The target was a stress-response A/B barrel domain-containing protein from Planctomycetota: MSLVHNVFFVLNDDSTTAQDQLVASCHKYLRDHPGVTFFAAGKRTSDLCRPVNDQEFHVGLHVIFDTREAHDVYQTAPDHLQFIEENKATWKSVRVCDTDA

The starting binder was a 124-residue nanobody: EVQLVESGGGVVQPGRSLRLSCAASGFDFSIYSMHWVRQAPGKGLEWIGNIGIGGRTNYNPSLKSLVTISRDDSTNTLYLQMNSLRAEDTAIYYCAREQLGGWEVDPLLGIDSWGKGTLVTVSS

The predicted pose of the binder on its target:
């Protein structure tokens, strides 16, 4: 059973530069892990702004793992720890939505 | 087996400086972010700041000008330098370890191990 891991970041500094740096960091550290079957990271789509579109986050990270175990290994992998170390101070809030699929 | 042992507390006069130490054992200190937290008498926990594995520090904005956190990975020791101490800085000071891989923005929610604390009393 796959695990769909969705993370939505709100940044303290919401400048385009800060958002691009976080997106680049996601691609640098989080993309290439065992058991990842899908990866995407990017800025919120600014022109999709209907009332149902959440407009409060700046960056989305979307990772699908082929197993729960692959997700659990990823959470403590050296690259993931480095990602947290480099970026965590820039986050105002983080929302994580995990789904069994 | 995780142990965090604070030292350096005691009675100190207002306006003086104090350096606290935390000796860590039972885990690989070099890969964990470490925190200092304090609790004044009758009050809740107050986060002081942290230091990450690359030496990057973050501080509670209300304390930023008064404290400095450092680490020595060769001796598994965390330090808190406090300057210009005031009576309101009287508290139990805790060394704390952050869980690996956590997403929590609230620093207190990310702590998985605590020391017993060391008492600092600022009094004339």

The site comprised a helical stretch of the target from Q75 to A89, the loop residue W91, and a strand from K92 to V96. The binder's CDR2 lay against target E85 and E86, while CDR3 reached L81, K88, the strand and a hydrophobic patch around I84 and W91. Numbering is sequential along each chain and follows no antibody scheme. All structures and outcomes were computed, and none was confirmed by experiment. Each mutant was built on and compared with the baseline, the best design up to that point.

The first mutant was W103L/E104S. Binder W103 had covered the hydrophobic patch, including target V7, F9, I84 and W91, and the E104 backbone had hydrogen-bonded to target K88. The way I saw it, the pair was a loss for predicted binding. No reliable pose emerged, and the two effects could not be separated from this mutant alone.

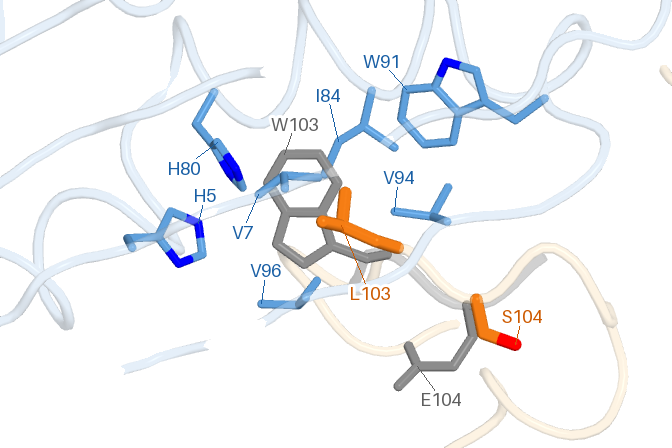
W103L/E104S near target I84, W91 and V94, with old side chains gray, new ones orange and target residues blue. Only one of the repeated predictions is pictured each time, with dashes for its possible hydrogen bonds; a bond that most other predictions lack is treated as absent in the text.

W103F/V105F changed the same tryptophan along with binder V105, which had rested on target W91, K92 and S93. In summary, it was a predicted setback. The binder could not be placed with confidence, leaving it unclear which phenylalanine was responsible.

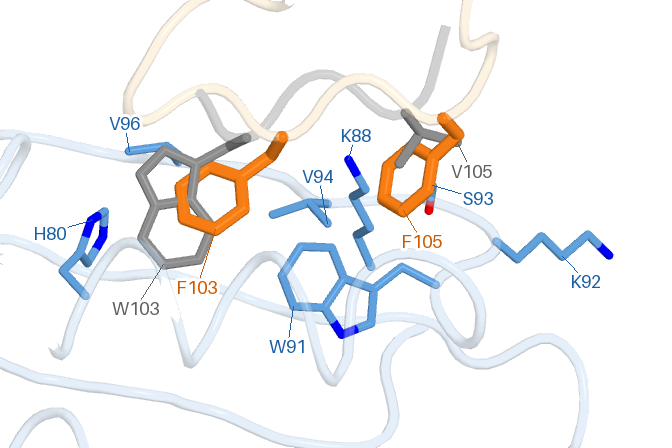
W103F/V105F beside target H80 and the stretch from W91 to V94.

G52H added a side chain to a CDR2 glycine that had only grazed target E85. The complex was predicted to bind less tightly than the baseline. Its geometry was uncertain, but histidine may have crowded the loop or disfavored a backbone shape open to glycine.

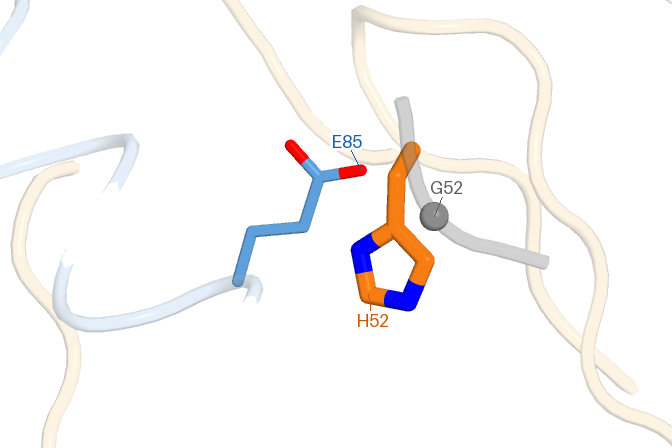
G52H beside target E85.

W103L alone replaced the broad indole on the target's hydrophobic patch. In this variant, the binder's predicted hold was far stronger, and it became the baseline. Leucine kept target V7, I84, W91 and V94 while giving up the other contacts, so a compact aliphatic group perhaps let the loop seat better. The comparison also pointed to E104S as the liability in the first mutant.

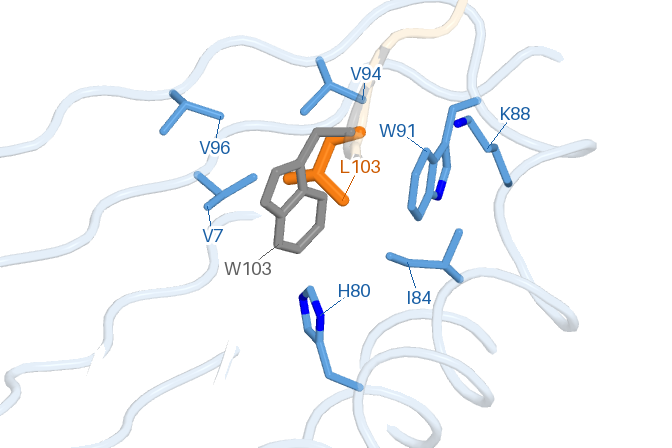
W103L among target V7, I84, W91 and V94.

G54S/N58Y altered binder residues that had brushed target E85 and A89, respectively. I read the pair as a non-event for predicted binding, and it was not kept. S54 hydrogen-bonded to E85 through backbone and side chain, and Y58 leaned on A89, yet the added contacts brought no clear benefit.

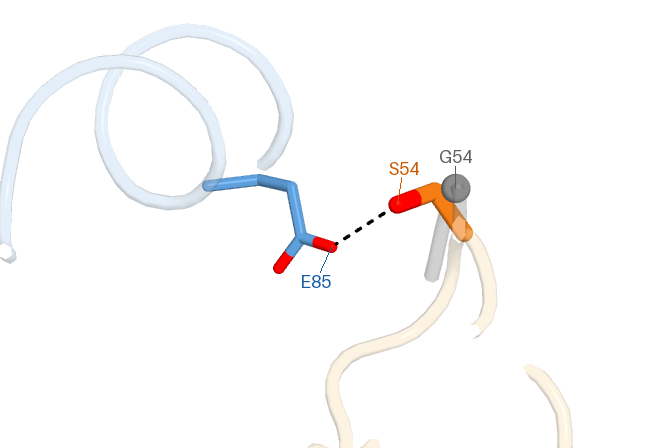
G54S next to target E85.

G52H/I53K combined the histidine at the glycine near target E85 with a replacement of binder I53, which had packed against E85 and bonded to it through the backbone. The prediction amounted to a large setback. The binder shifted: H52 found no stable partner, K53 scarcely reached E85, and L100 came off target L81. A positive charge near the glutamate evidently did not rescue the histidine.

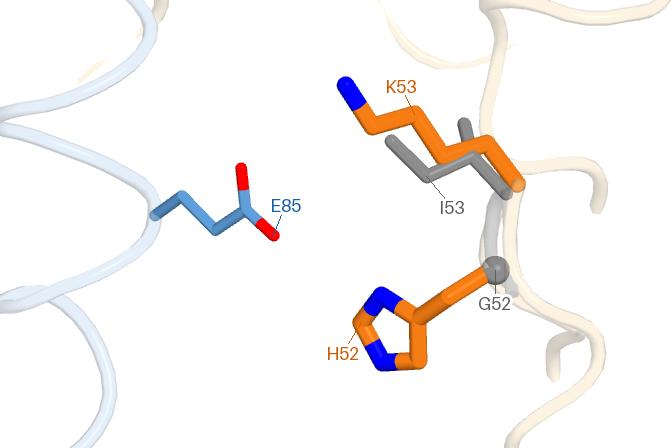
G52H/I53K near target E85, with the old binder overlaid on the new pose.

I53L/L100N changed that isoleucine on target E85 together with binder L100, which had lain across target T76 and L81. The modelled complex bound less tightly than the baseline. L53 kept the backbone bond but lost its packing, N100 touched only L81, and binder G102 lost its backbone bond to target K88. Poorer nonpolar coverage of the helical face was a plausible cause, through either substitution.

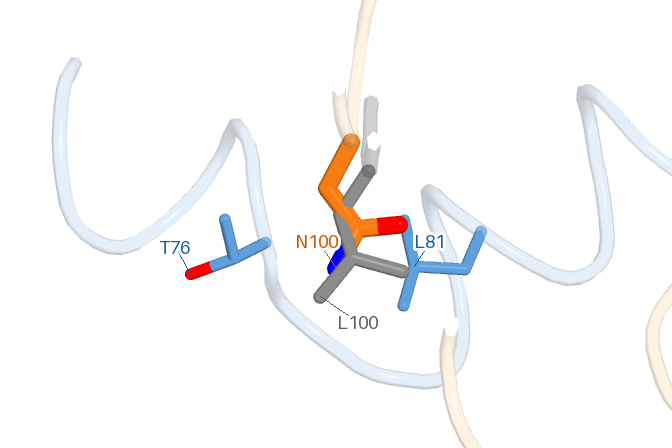
L100N against target T76 and L81.

I53F/G102S again replaced the isoleucine on target E85, along with the glycine whose backbone bonded to target K88. The binder's computed hold was stronger, and both substitutions entered the baseline. F53 reached target L81 as well as E85, while S102 preserved the K88 bond. The ring's longer reach along the helix could explain the gain, although neither substitution was tested alone.

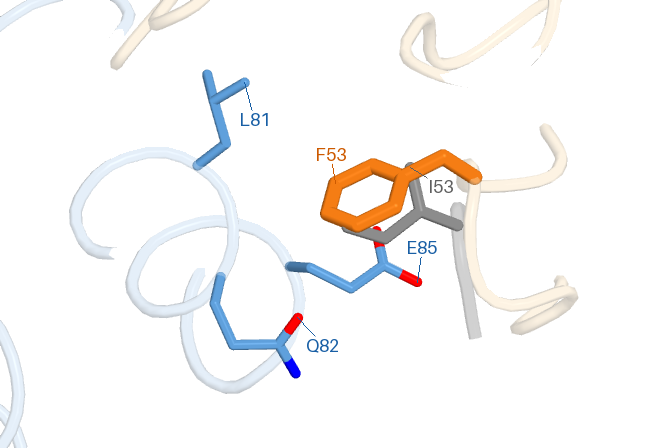
I53F alongside target L81, Q82 and E85.

R56I removed the charge from a binder residue that packed against target E85. As I saw it, this made little difference to predicted binding, and the baseline kept arginine. I56 still touched E85, and binder G54 gained a backbone bond to it. The positive charge seemed dispensable despite the acidic surroundings.

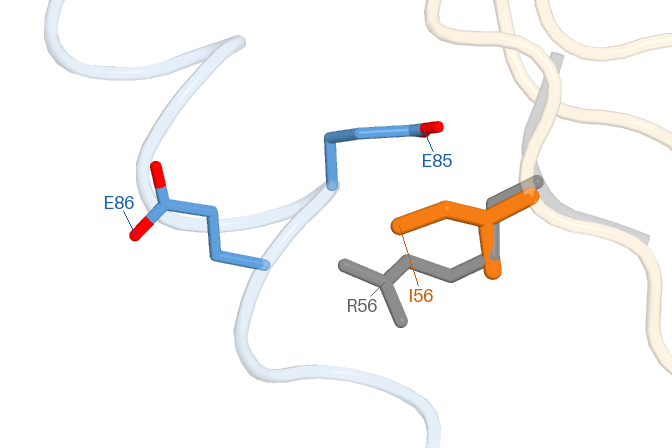
R56I near target E85 and E86.

E98V/V105Y replaced the binder's salt-bridge partner for target K88 and the valine on target W91, K92 and S93. In sum, it was a severe predicted setback, with no dependable pose. Valine cannot form the salt bridge, and tyrosine may have been too bulky beside the strand; either could have sufficed.

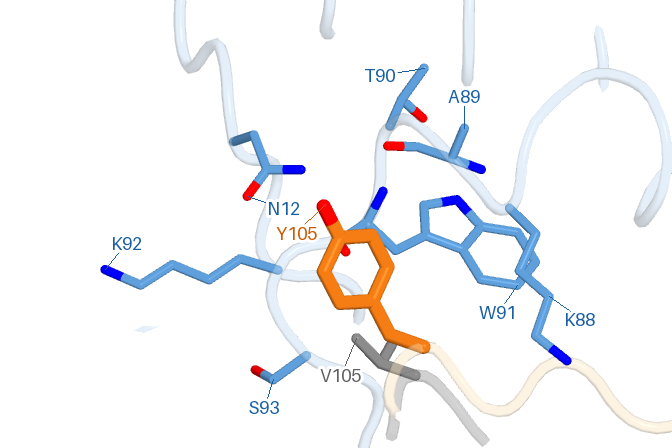
V105Y by target W91, K92 and S93, with the variant overlaid on the earlier design's pose.

In Q99I/E104S, binder Q99 had made no consistent target contact, and E104 had bonded to target K88 through its backbone. This complex was expected to bind less tightly than the baseline. I99 stayed out of contact and S104 kept the bond, so the contacts did not explain the loss. It did agree with the earlier evidence against E104S.

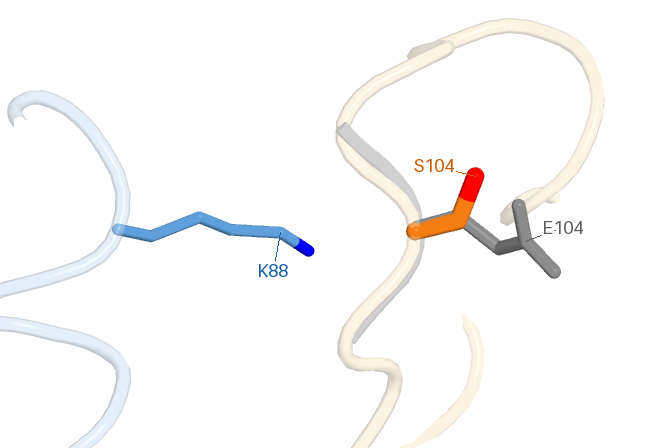
E104S beside target K88.

G54N/V105E changed the glycine skimming target E85 and the valine on target W91, K92 and S93. The binder's predicted grip was far weaker, and its placement was unresolved. Putting a charge at a nonpolar packing position may have been costly even with K92 nearby, though the asparagine could also have contributed.

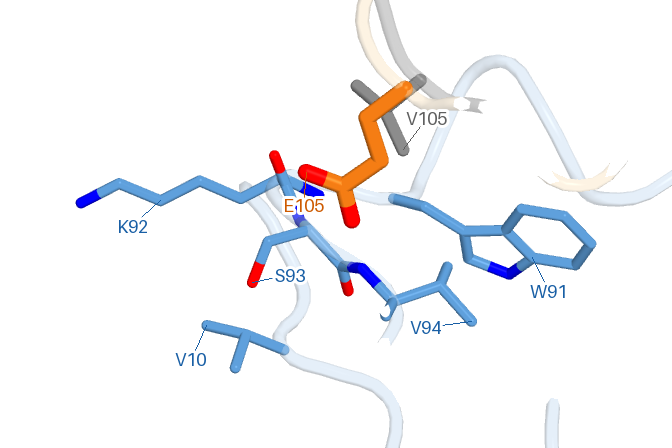
V105E near target W91, K92 and S93, with the variant superposed on the earlier design's pose.

G110A added a methyl group at a CDR3 position with no lasting target contact. I took it as neutral for predicted binding, and glycine stayed. A110 only brushed target K88, probably too lightly to matter.

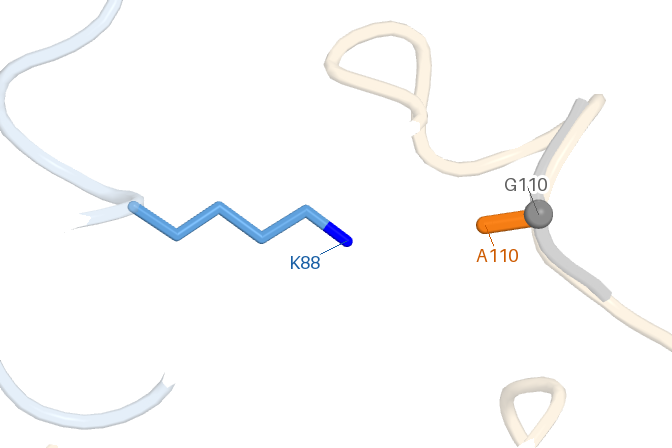
G110A near target K88.

L100F enlarged the binder leucine lying on target T76 and L81. The computed result was a major setback. No trustworthy pose was available, but a rigid ring may not have fitted where leucine did, which would make shape as important here as hydrophobicity.

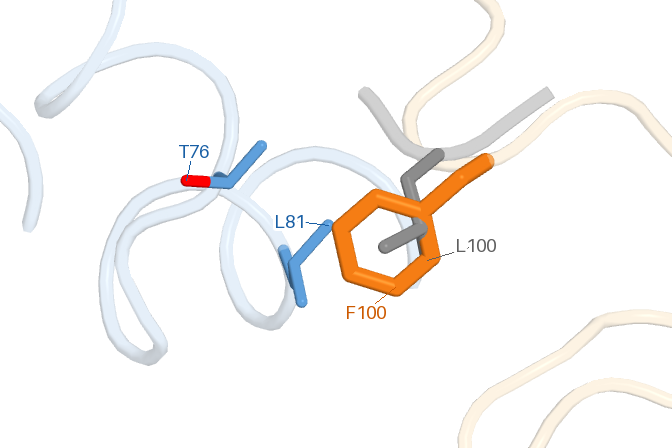
L100F against target T76 and L81.

F53Y/S102F added a hydroxyl to the binder ring on target L81 and E85, and enlarged the serine whose backbone bonded to target K88. The complex was predicted to bind far less tightly than the baseline and had no well-defined arrangement. Crowding at 102 or a poorly accommodated hydroxyl at 53 were both possible causes.

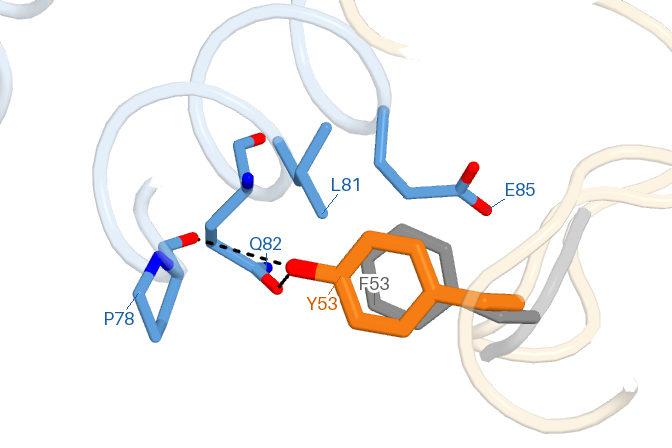
F53Y among target P78, L81, Q82 and E85.

G52K placed lysine at the binder glycine that lightly touched target E85. In this variant, the modelled hold was much weaker, and no convincing pose formed. Every mutant at 52 had fared poorly, suggesting that space or backbone freedom mattered more there than a possible charge pair.

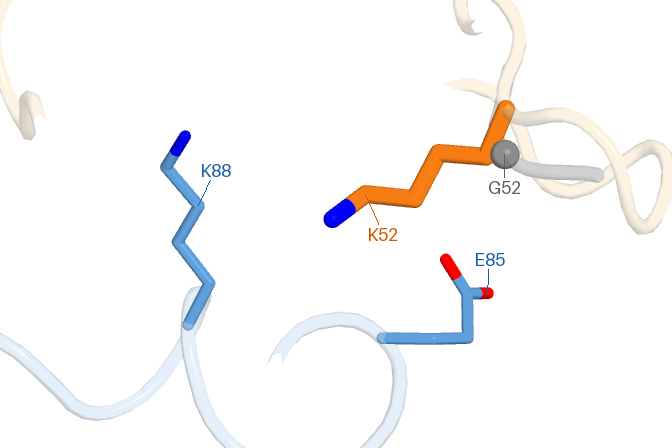
G52K with target E85 and K88.

G54V/R56I changed the binder glycine grazing target E85 and the arginine packed against it. To my eye, this was a gain for predicted binding, and the pair joined the baseline. V54 packed against E85, I56 against E85 and E86, and the binder backbone from F53 through I56 hydrogen-bonded to E85. Because R56I alone had been neutral, valine probably supplied the gain, by itself or with I56, perhaps by shaping the loop around the glutamate.

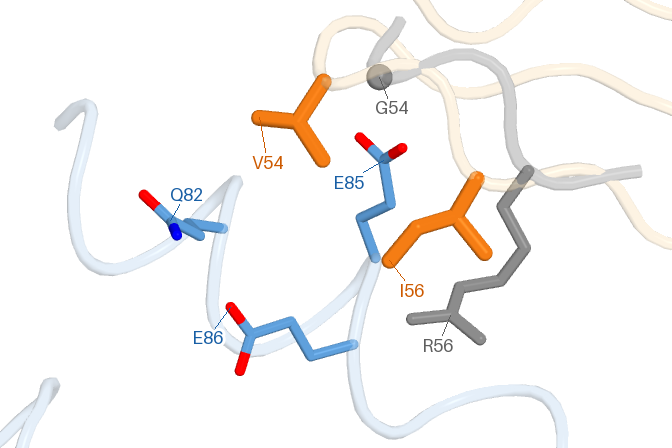
G54V/R56I beside target Q82, E85 and E86.

V54T put a similarly shaped but polar residue in place of the valine that packed against target E85 and bonded to it through the backbone. Overall it was a neutral change in the prediction, and valine was retained. T54 kept both contacts and added a side-chain hydrogen bond to E85, while binder G55 and I56 lost their backbone bonds and F53 left target Q82. These changes may have cancelled, or the shared β-branched shape may have been what counted.

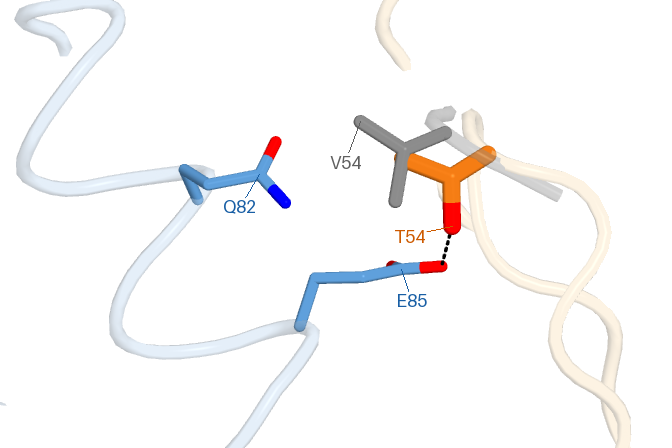
V54T next to target Q82 and E85.

The best design carried I53F/G54V/R56I/G102S/W103L, had a confidently modelled interface, and was predicted to bind far better than the start: EVQLVESGGGVVQPGRSLRLSCAASGFDFSIYSMHWVRQAPGKGLEWIGNIGFVGITNYNPSLKSLVTISRDDSTNTLYLQMNSLRAEDTAIYYCAREQLGSLEVDPLLGIDSWGKGTLVTVSS

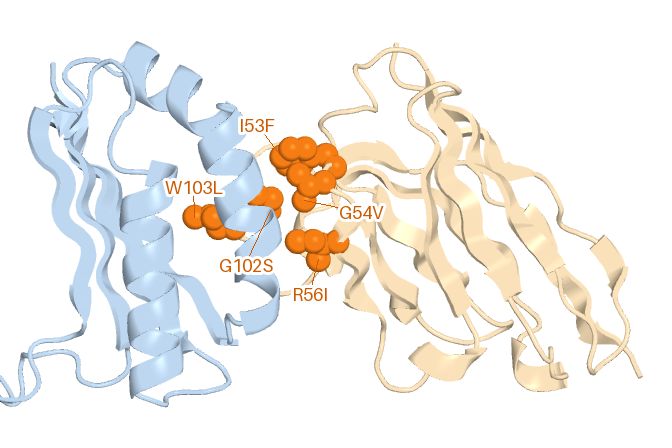
The whole final complex, with the target pale blue, the binder pale orange and side chains that differ from the start as orange spheres.

Against this target, the predictions favored moderately sized aliphatic side chains in CDR3. The clearest case was leucine at binder 103, set against target I84, W91 and V94. L100 on target T76 and L81, and V105 on target W91, K92 and S93, completed that packing. Aromatic or polar replacements at 100 and 105 appeared only in poorer mutants, although only L100F was isolated. Target K88 was held by a salt bridge from binder E98 and by the backbone at 102, where the better designs had a small residue. Glutamate was preferred to serine at 104 for reasons the contacts did not reveal.

In CDR2, the predictions favored a loop that offered its backbone to target E85, with glycine at 52, phenylalanine at 53 over target L81 and Q82, and valine or threonine at 54 alongside isoleucine at 56. They argued against large side chains at 52 and gave no reward for meeting the target's glutamates with positive charge. At both loops, fit appeared to matter more than added bulk or extra contacts.